Reading an antibody interface on a CDGSH zinc finger

The target is an iron-binding zinc finger of the CDGSH type from Actinomycetota: MIGPEESVTITAYPDGPLLVRGAAVIENSDGEPIPVSRRTVALCRCGLSTIKPFCDGTHKASGFRTDV

The starting design is an antibody Fv with chains VH and VL: VH: QVQLVQSGAEVKKPGSSVKVSCKASGGSIDDYLISWVRQAPGQGLEWMGWIVPIYSMTNYAQKFQGRVIITADESSNTAYMELNSLKSEDTAVYYCAKRNIFNPDYESSDYNVALDIWGQGTMVTVSS VL: DIVLTQTPLSLPVSLGDQASISCRSSQSVEFAPGLYLFHWYLQKPGQSPKLLIYKVSNRFSGVPDRFSGSGSGTDFTLKISRVEAEDLGVYFCSQLSKDPTITFGAGTKLELK

The predicted pose of the binder on its target:
Amino acid sequence: MIGPEESVTITAYPDGPLLVRGAAVIENSDGEPIPVSRRTVALCRCGLSTIKPFCDGTHKASGFRTDV
Amino acid sequence: QVQLVQSGAEVKKPGSSVKVSCKASGGSIDDYLISWVRQAPGQGLEWMGWIVPIYSMTNYAQKFQGRVIITADESSNTAYMELNSLKSEDTAVYYCAKRNIFNPDYESSDYNVALDIWGQGTMVTVSS
Amino acid sequence: DIVLTQTPLSLPVSLGDQASISCRSSQSVEFAPGLYLFHWYLQKPGQSPKLLIYKVSNRFSGVPDRFSGSGSGTDFTLKISRVEAEDLGVYFCSQLSKDPTITFGAGTKLELK
């Protein structure tokens, strides 16, 4: 039941997280929805976040790069 | 300037519960990981757990698992820590402290990965 | 379980002295290659802790340059080049290397002789 304006986009930000915008449902490993009160969700790509799967800014602290 | 203001001191009997509040000003708790840290009289600092309000995520130190409940109310910009089944050894000053988490809607946040702002502390005394 | 051992536990000084505080961990606290989530806090009498040094050697905003931090692996040091009265209090080291557990040293009390 998702129309074009309800689509989900995922942006691979350079040297940073995956940004998820739209009506996405993020689930934990048990398949349970994780409630999110923000329109844009940042998912960890650097593997170093202390709040996985979400980005806590550790990619900046570690100098994470996507072009190396 | 970001500030964390905590609720006032409490005196409790063993077996009861306490709920301490931590209200943020000058910033939104949706941008923070809020940790709770306690300090018994004359003792060091002990991490209890954290909450990330925007993702509804909590994590508790194993010692407190089952006794502590950390919550947040985004509309009042306030985090809470509830400690149940109080014992005399729970007498301590309870601090909330925050660090920034990544906000994709704007830059300029300092991601020092440390507890950079602390509340003033809440003394909880457990005595019969 | 990672233990942070601070030495000394009490450090009596005269104003103007150089002070050095050690924090050693029971195992390496490297969070990621070249990255230590290792911090120093100062708790002045009757106050809450305040961030002093983050990520080993970075001074937090408003912290005077007489404070410096160094170290890697298991050995970390906080130095104060010239102690002032406002520096008196208890210094705590902290680390995060095994998510999510933050641990703190027992503290070093910097006090007047």

Residues are numbered sequentially along each chain. All structures and binding changes here are computed predictions, not measurements.

VH CDR-H2 lies against target loop residues P35 to R38, I51 and F54. From CDR-H3, VH F102 reaches among target P17, A42, C55, D56 and H59. VH D31 forms a salt bridge with target R38, and VH R99 with target D56. VL meets target L48, T50 and the end of the helix spanning T58 to S62. Each variant is built on and compared with the reference, the best design so far.

Problem: Label the VH I101N variant as a predicted gain, loss or neutral for binding.

Solution: Neutral, so the reference stays. In CDR-H3, isoleucine packs against target I51 and D56, while the polar asparagine only grazes them and C55. New packing elsewhere, including VH W50 and VL P100 on target T50, may compensate.

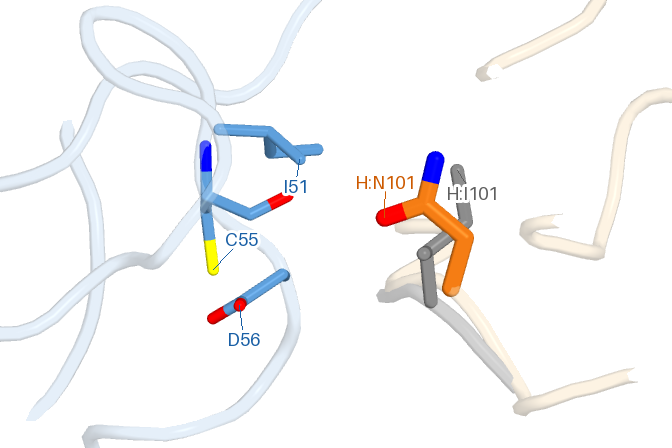
VH I101N beside target I51, C55 and D56, with the old side chain gray, the new one orange and target residues blue. Dashes in these pictures mark polar contacts in a single prediction; some don't hold up in repeat predictions, and the text doesn't count them.

Problem: Describe how the VL L37Y variant is expected to bind compared with the reference.

Solution: It is predicted to bind more tightly and becomes the reference. This CDR-L1 leucine has no lasting target contact. Tyrosine hydrogen-bonds to target T58 and packs against T58 and A61. Its longer reach and polar tip probably suit this helix, which offers both a hydroxyl and small nonpolar surfaces.

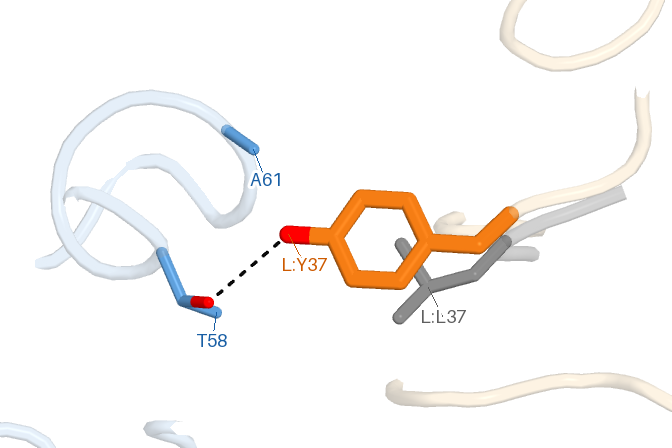
VL L37Y with target T58 and A61.

Problem: Can the VH L33D variant out-bind the reference in the model?

Solution: No, it is predicted to tie and is set aside. Leucine and aspartate alike only brush target I51 from CDR-H1, so the new charge apparently disturbs little direct packing.

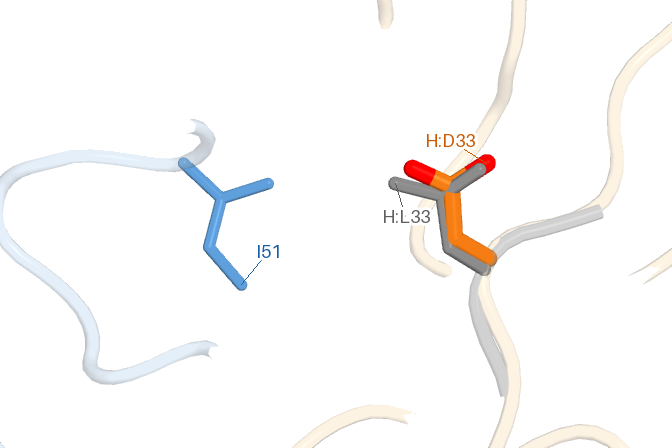
VH L33D near target I51.

Problem: I only have budget for variants that improve predicted binding. Does VH I54V qualify?

Solution: It qualifies; predicted binding goes up, and the mutation is kept. Both residues pack on target R38 from CDR-H2, but valine restores a backbone hydrogen bond with target S37 that the reference lacks. VH D30 and S56 also gain hydrogen bonds to target S37 and P35. The smaller side chain may let the loops settle together.

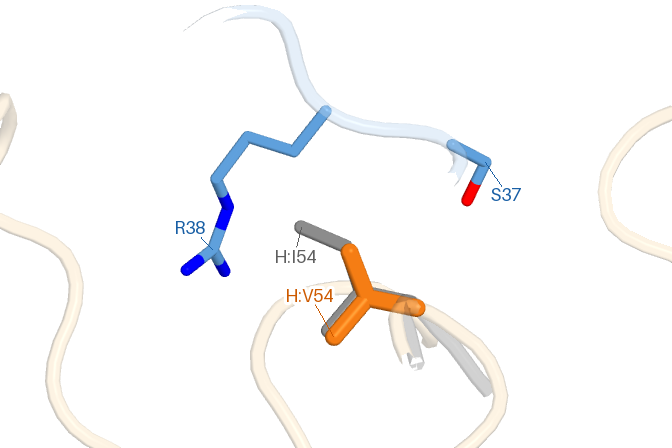
VH I54V with target S37 and R38.

Problem: Indicate whether VH E107P raises, lowers or preserves computed binding.

Solution: It lowers it in the model and is dropped. Both CDR-H3 residues make only glancing contact with target K60, and VL Y37 loses its packing on target A61. Proline may constrain the loop, and it removes a negative charge near that lysine.

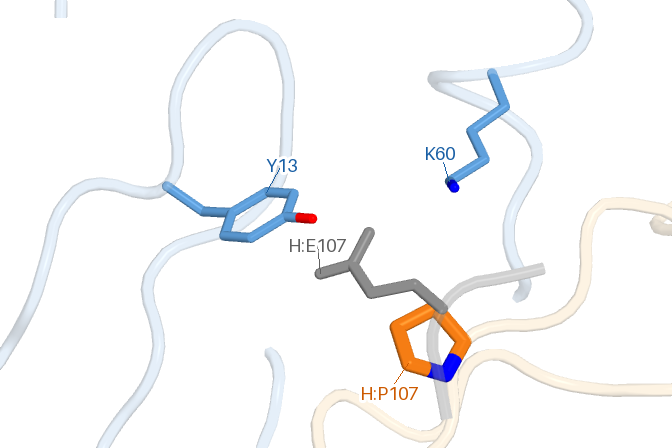
VH E107P with target Y13 and K60.

Problem: Tell me if VH D30N + VL K98R + VL P100G compromises predicted binding.

Solution: No, predicted binding is intact but no better, so the reference stands. VH N30 keeps the backbone hydrogen bond to target R38 but loses aspartate's bond to S37. In CDR-L3, VL R98 skims target G47, L48 and T50 where lysine had no stable contact, and VL G100 gives up proline's packing on T50. Small effects may cancel.

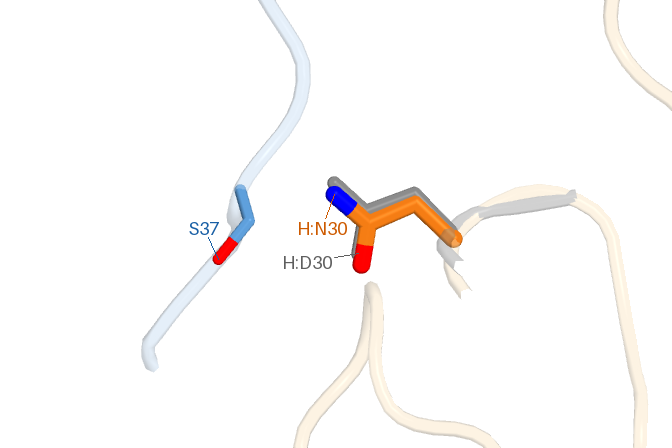
VH D30N beside target S37.

Problem: Is VL L96G a predicted gain, loss or neutral?

Solution: A predicted loss, and it is discarded. This CDR-L3 leucine packs on target T50, and glycine has no side chain to replace it. VL P100 also loses T50, and VL Y37 its packing on target T58 and A61, suggesting that leucine supports its neighbors too.

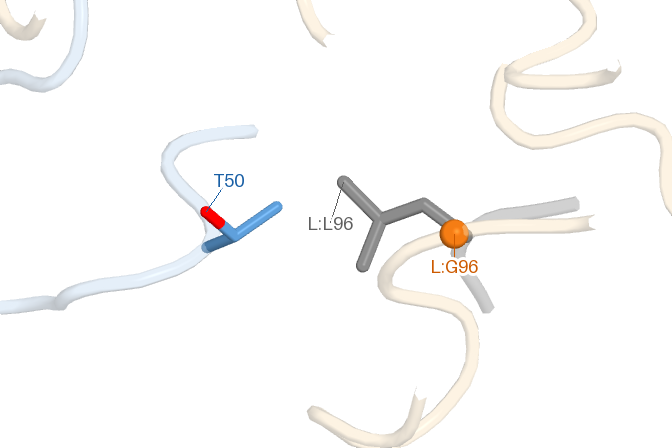
VL L96G with target T50.

Problem: Describe how the VH N103F variant is expected to bind compared with the reference.

Solution: It is predicted to bind more weakly and is not kept. Asparagine packs against target R38, whereas phenylalanine leaves it and just skims D56 and G57. VH F102 loses target P17 and VH Y55 loses I51, despite new contacts elsewhere. The bulky ring seems to unsettle the fit around CDR-H3.

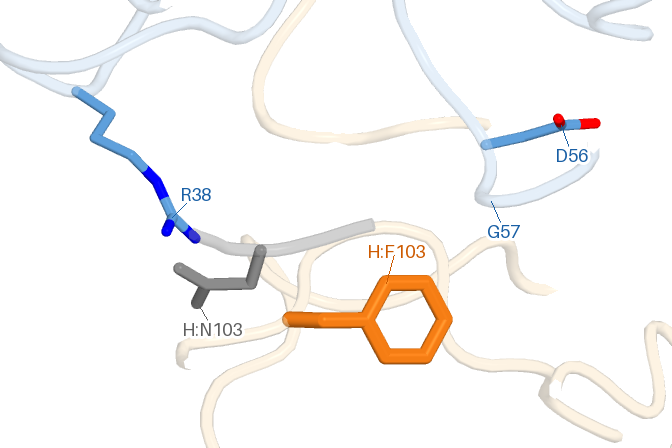
VH N103F with target R38, D56 and G57.

Problem: Can VH D30N + VH V113G + VL K98R out-bind the reference in the model?

Solution: Yes, it is predicted to, and all three mutations carry forward. VH N30 again loses the bond to target S37, and VL R98 brushes G47 and L48. In CDR-H3, VH G113 drops valine's faint contact with target D56. The gains appear elsewhere: VH F102 forms a backbone hydrogen bond with target D56, VH V54 packs on S37 and VL F31 on T58. Glycine may free the loop, but this variant also keeps VL P100, unlike the earlier combination, so no single mutation earns the credit.

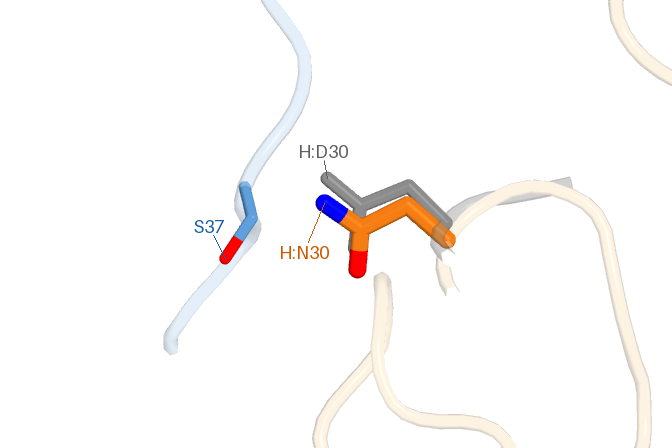
VH D30N and target S37.

Problem: My budget covers only predicted improvements. Does VH F102R qualify?

Solution: It doesn't; predicted binding goes down sharply, and the reference stays. Phenylalanine packs against target P17, A42, C55, D56 and H59, with backbone hydrogen bonds to R38 and D56. Arginine keeps only the packing on C55 and D56 and brings positive charge close to target K60. The pocket appears to favor a neutral ring.

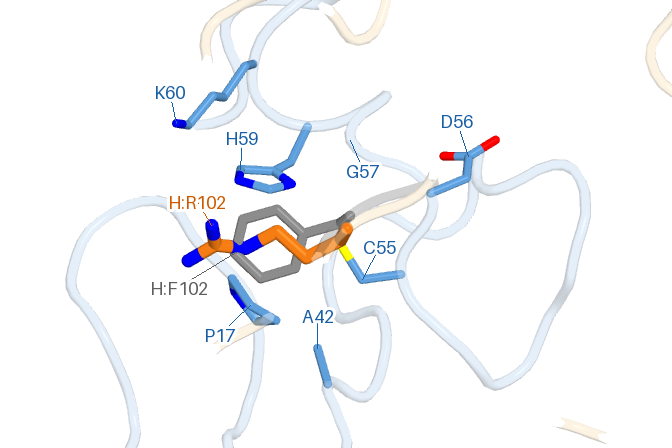
VH F102R among target P17, A42, C55, D56, H59 and K60.

Problem: Indicate whether VH L33R + VH I101F + VL Y37L raises, lowers or preserves computed binding.

Solution: It lowers it greatly in the model, so none is adopted. Where leucine only brushed target I51, VH R33 gains a hydrogen bond to T50 and a salt bridge with D56, but VH R99 loses those very interactions. VH F101 packs on target I51 and D56 as isoleucine does. VL L37 forfeits tyrosine's hold on target T58 and A61. Undoing that earlier gain probably contributes, though the effects cannot be separated.

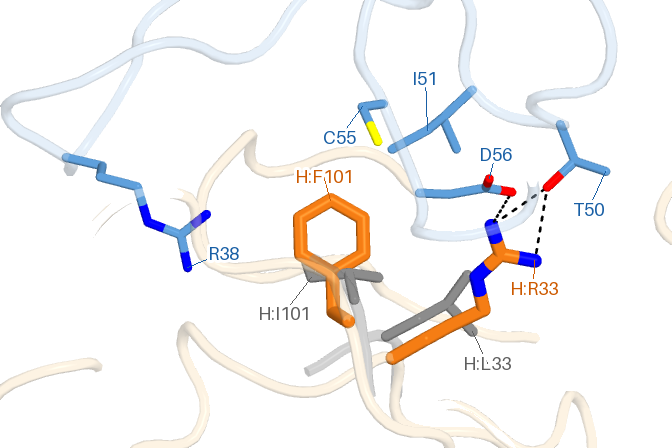
VH I101F and VH L33R with target R38, T50, I51, C55 and D56.

Problem: Tell me if VH N100Y compromises predicted binding.

Solution: No, predicted binding is about the same, and the reference is unchanged. Either CDR-H3 residue scarcely reaches target D56, so the ring seems to find nothing to grip. A new hydrogen bond from VH Y55 to the backbone of target A42 brings no clear benefit.

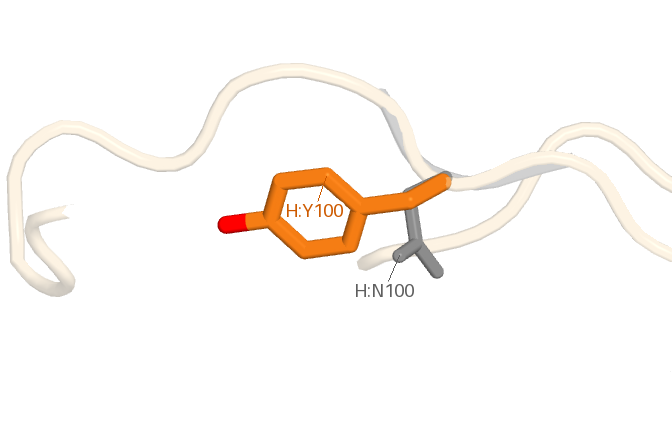
VH N100Y, with no target residue close enough to be drawn.

Problem: Label VH V54W + VH S56I + VH Y111W as a predicted gain, loss or neutral.

Solution: A large predicted loss, and the set is dropped. VH W54 trades valine's contacts with target S37 for backbone-mediated hydrogen bonds with R38 and T40. VH I56 loses serine's hydrogen bond and packing at target P35. In CDR-H3, VH W111 keeps target D56 and G57 but exchanges T58 for K60. Target R38 gains a salt bridge with VH E74 but loses its bonds to VH N30, D31 and F102. Added bulk may disrupt this loop's fit, though no one mutation can be blamed.

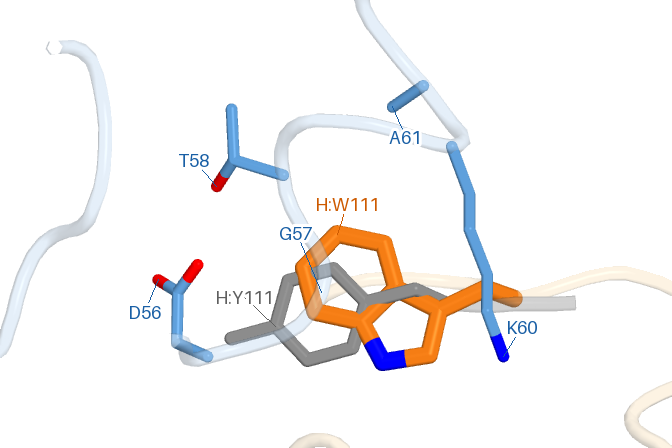
VH Y111W with target D56, G57, T58, K60 and A61.

Problem: Describe how the VH Y55E variant is expected to bind compared with the reference.

Solution: It is predicted to bind far more weakly and is not kept. This CDR-H2 tyrosine packs on target V36, I51 and F54. Glutamate gains a salt bridge with target R38 but loses I51, and VH P104 leaves target L19. The ion pair probably cannot repay replacing a ring with a charge on this hydrophobic patch.

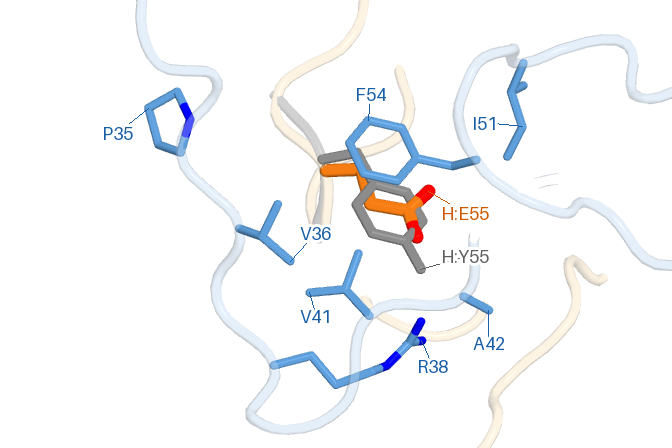
VH Y55E with target V36, R38, I51 and F54.

Problem: Can the VH L33G variant out-bind the reference in the model?

Solution: No, it is predicted to fall far short, and the reference stays. Leucine's light touch on target I51 disappears, as does the backbone hydrogen bond between VH F102 and target D56. These contacts hardly explain so large a drop. Since aspartate was tolerated earlier, the position may need a side chain to steady the surrounding loops.

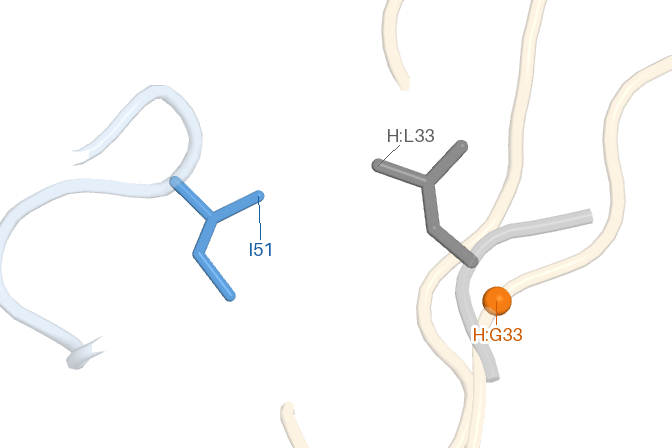
VH L33G near target I51.

The best design carries VH D30N + VH I54V + VH V113G + VL L37Y + VL K98R. It is predicted to bind far better than the start, with a confidently modelled interface.

Its sequence is: VH: QVQLVQSGAEVKKPGSSVKVSCKASGGSINDYLISWVRQAPGQGLEWMGWIVPVYSMTNYAQKFQGRVIITADESSNTAYMELNSLKSEDTAVYYCAKRNIFNPDYESSDYNGALDIWGQGTMVTVSS VL: DIVLTQTPLSLPVSLGDQASISCRSSQSVEFAPGLYYFHWYLQKPGQSPKLLIYKVSNRFSGVPDRFSGSGSGTDFTLKISRVEAEDLGVYFCSQLSRDPTITFGAGTKLELK

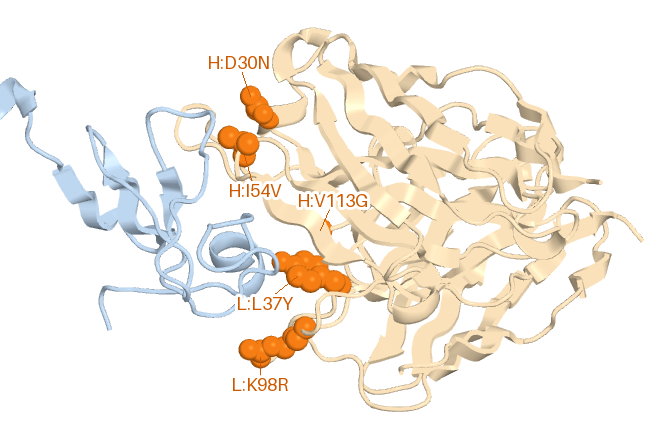
The final complex, with the target pale blue, the binder pale orange and side chains that differ from the start as orange spheres.

For this target, the predictions favor aromatic rings at VH 102, in the pocket around target P17, A42 and H59, and at VH 55, on the patch of V36, I51 and F54. They favor tyrosine at VL 37 against target T58 and A61, and leucine at VL 96 against T50. Along target P35 to R38, compact residues such as VH V54, S56 and N103 appear to suit a loop held partly through backbone hydrogen bonds. In the final model, VH D31, R99 and E107 pair with the opposite charges of target R38, D56 and K60.

The predictions argue against charges at VH 55 or 102, glycine at VH 33 or VL 96, proline at VH 107 and added bulk beside target R38. They favor preserving existing packing and hydrogen bonds over adding a salt bridge that displaces them.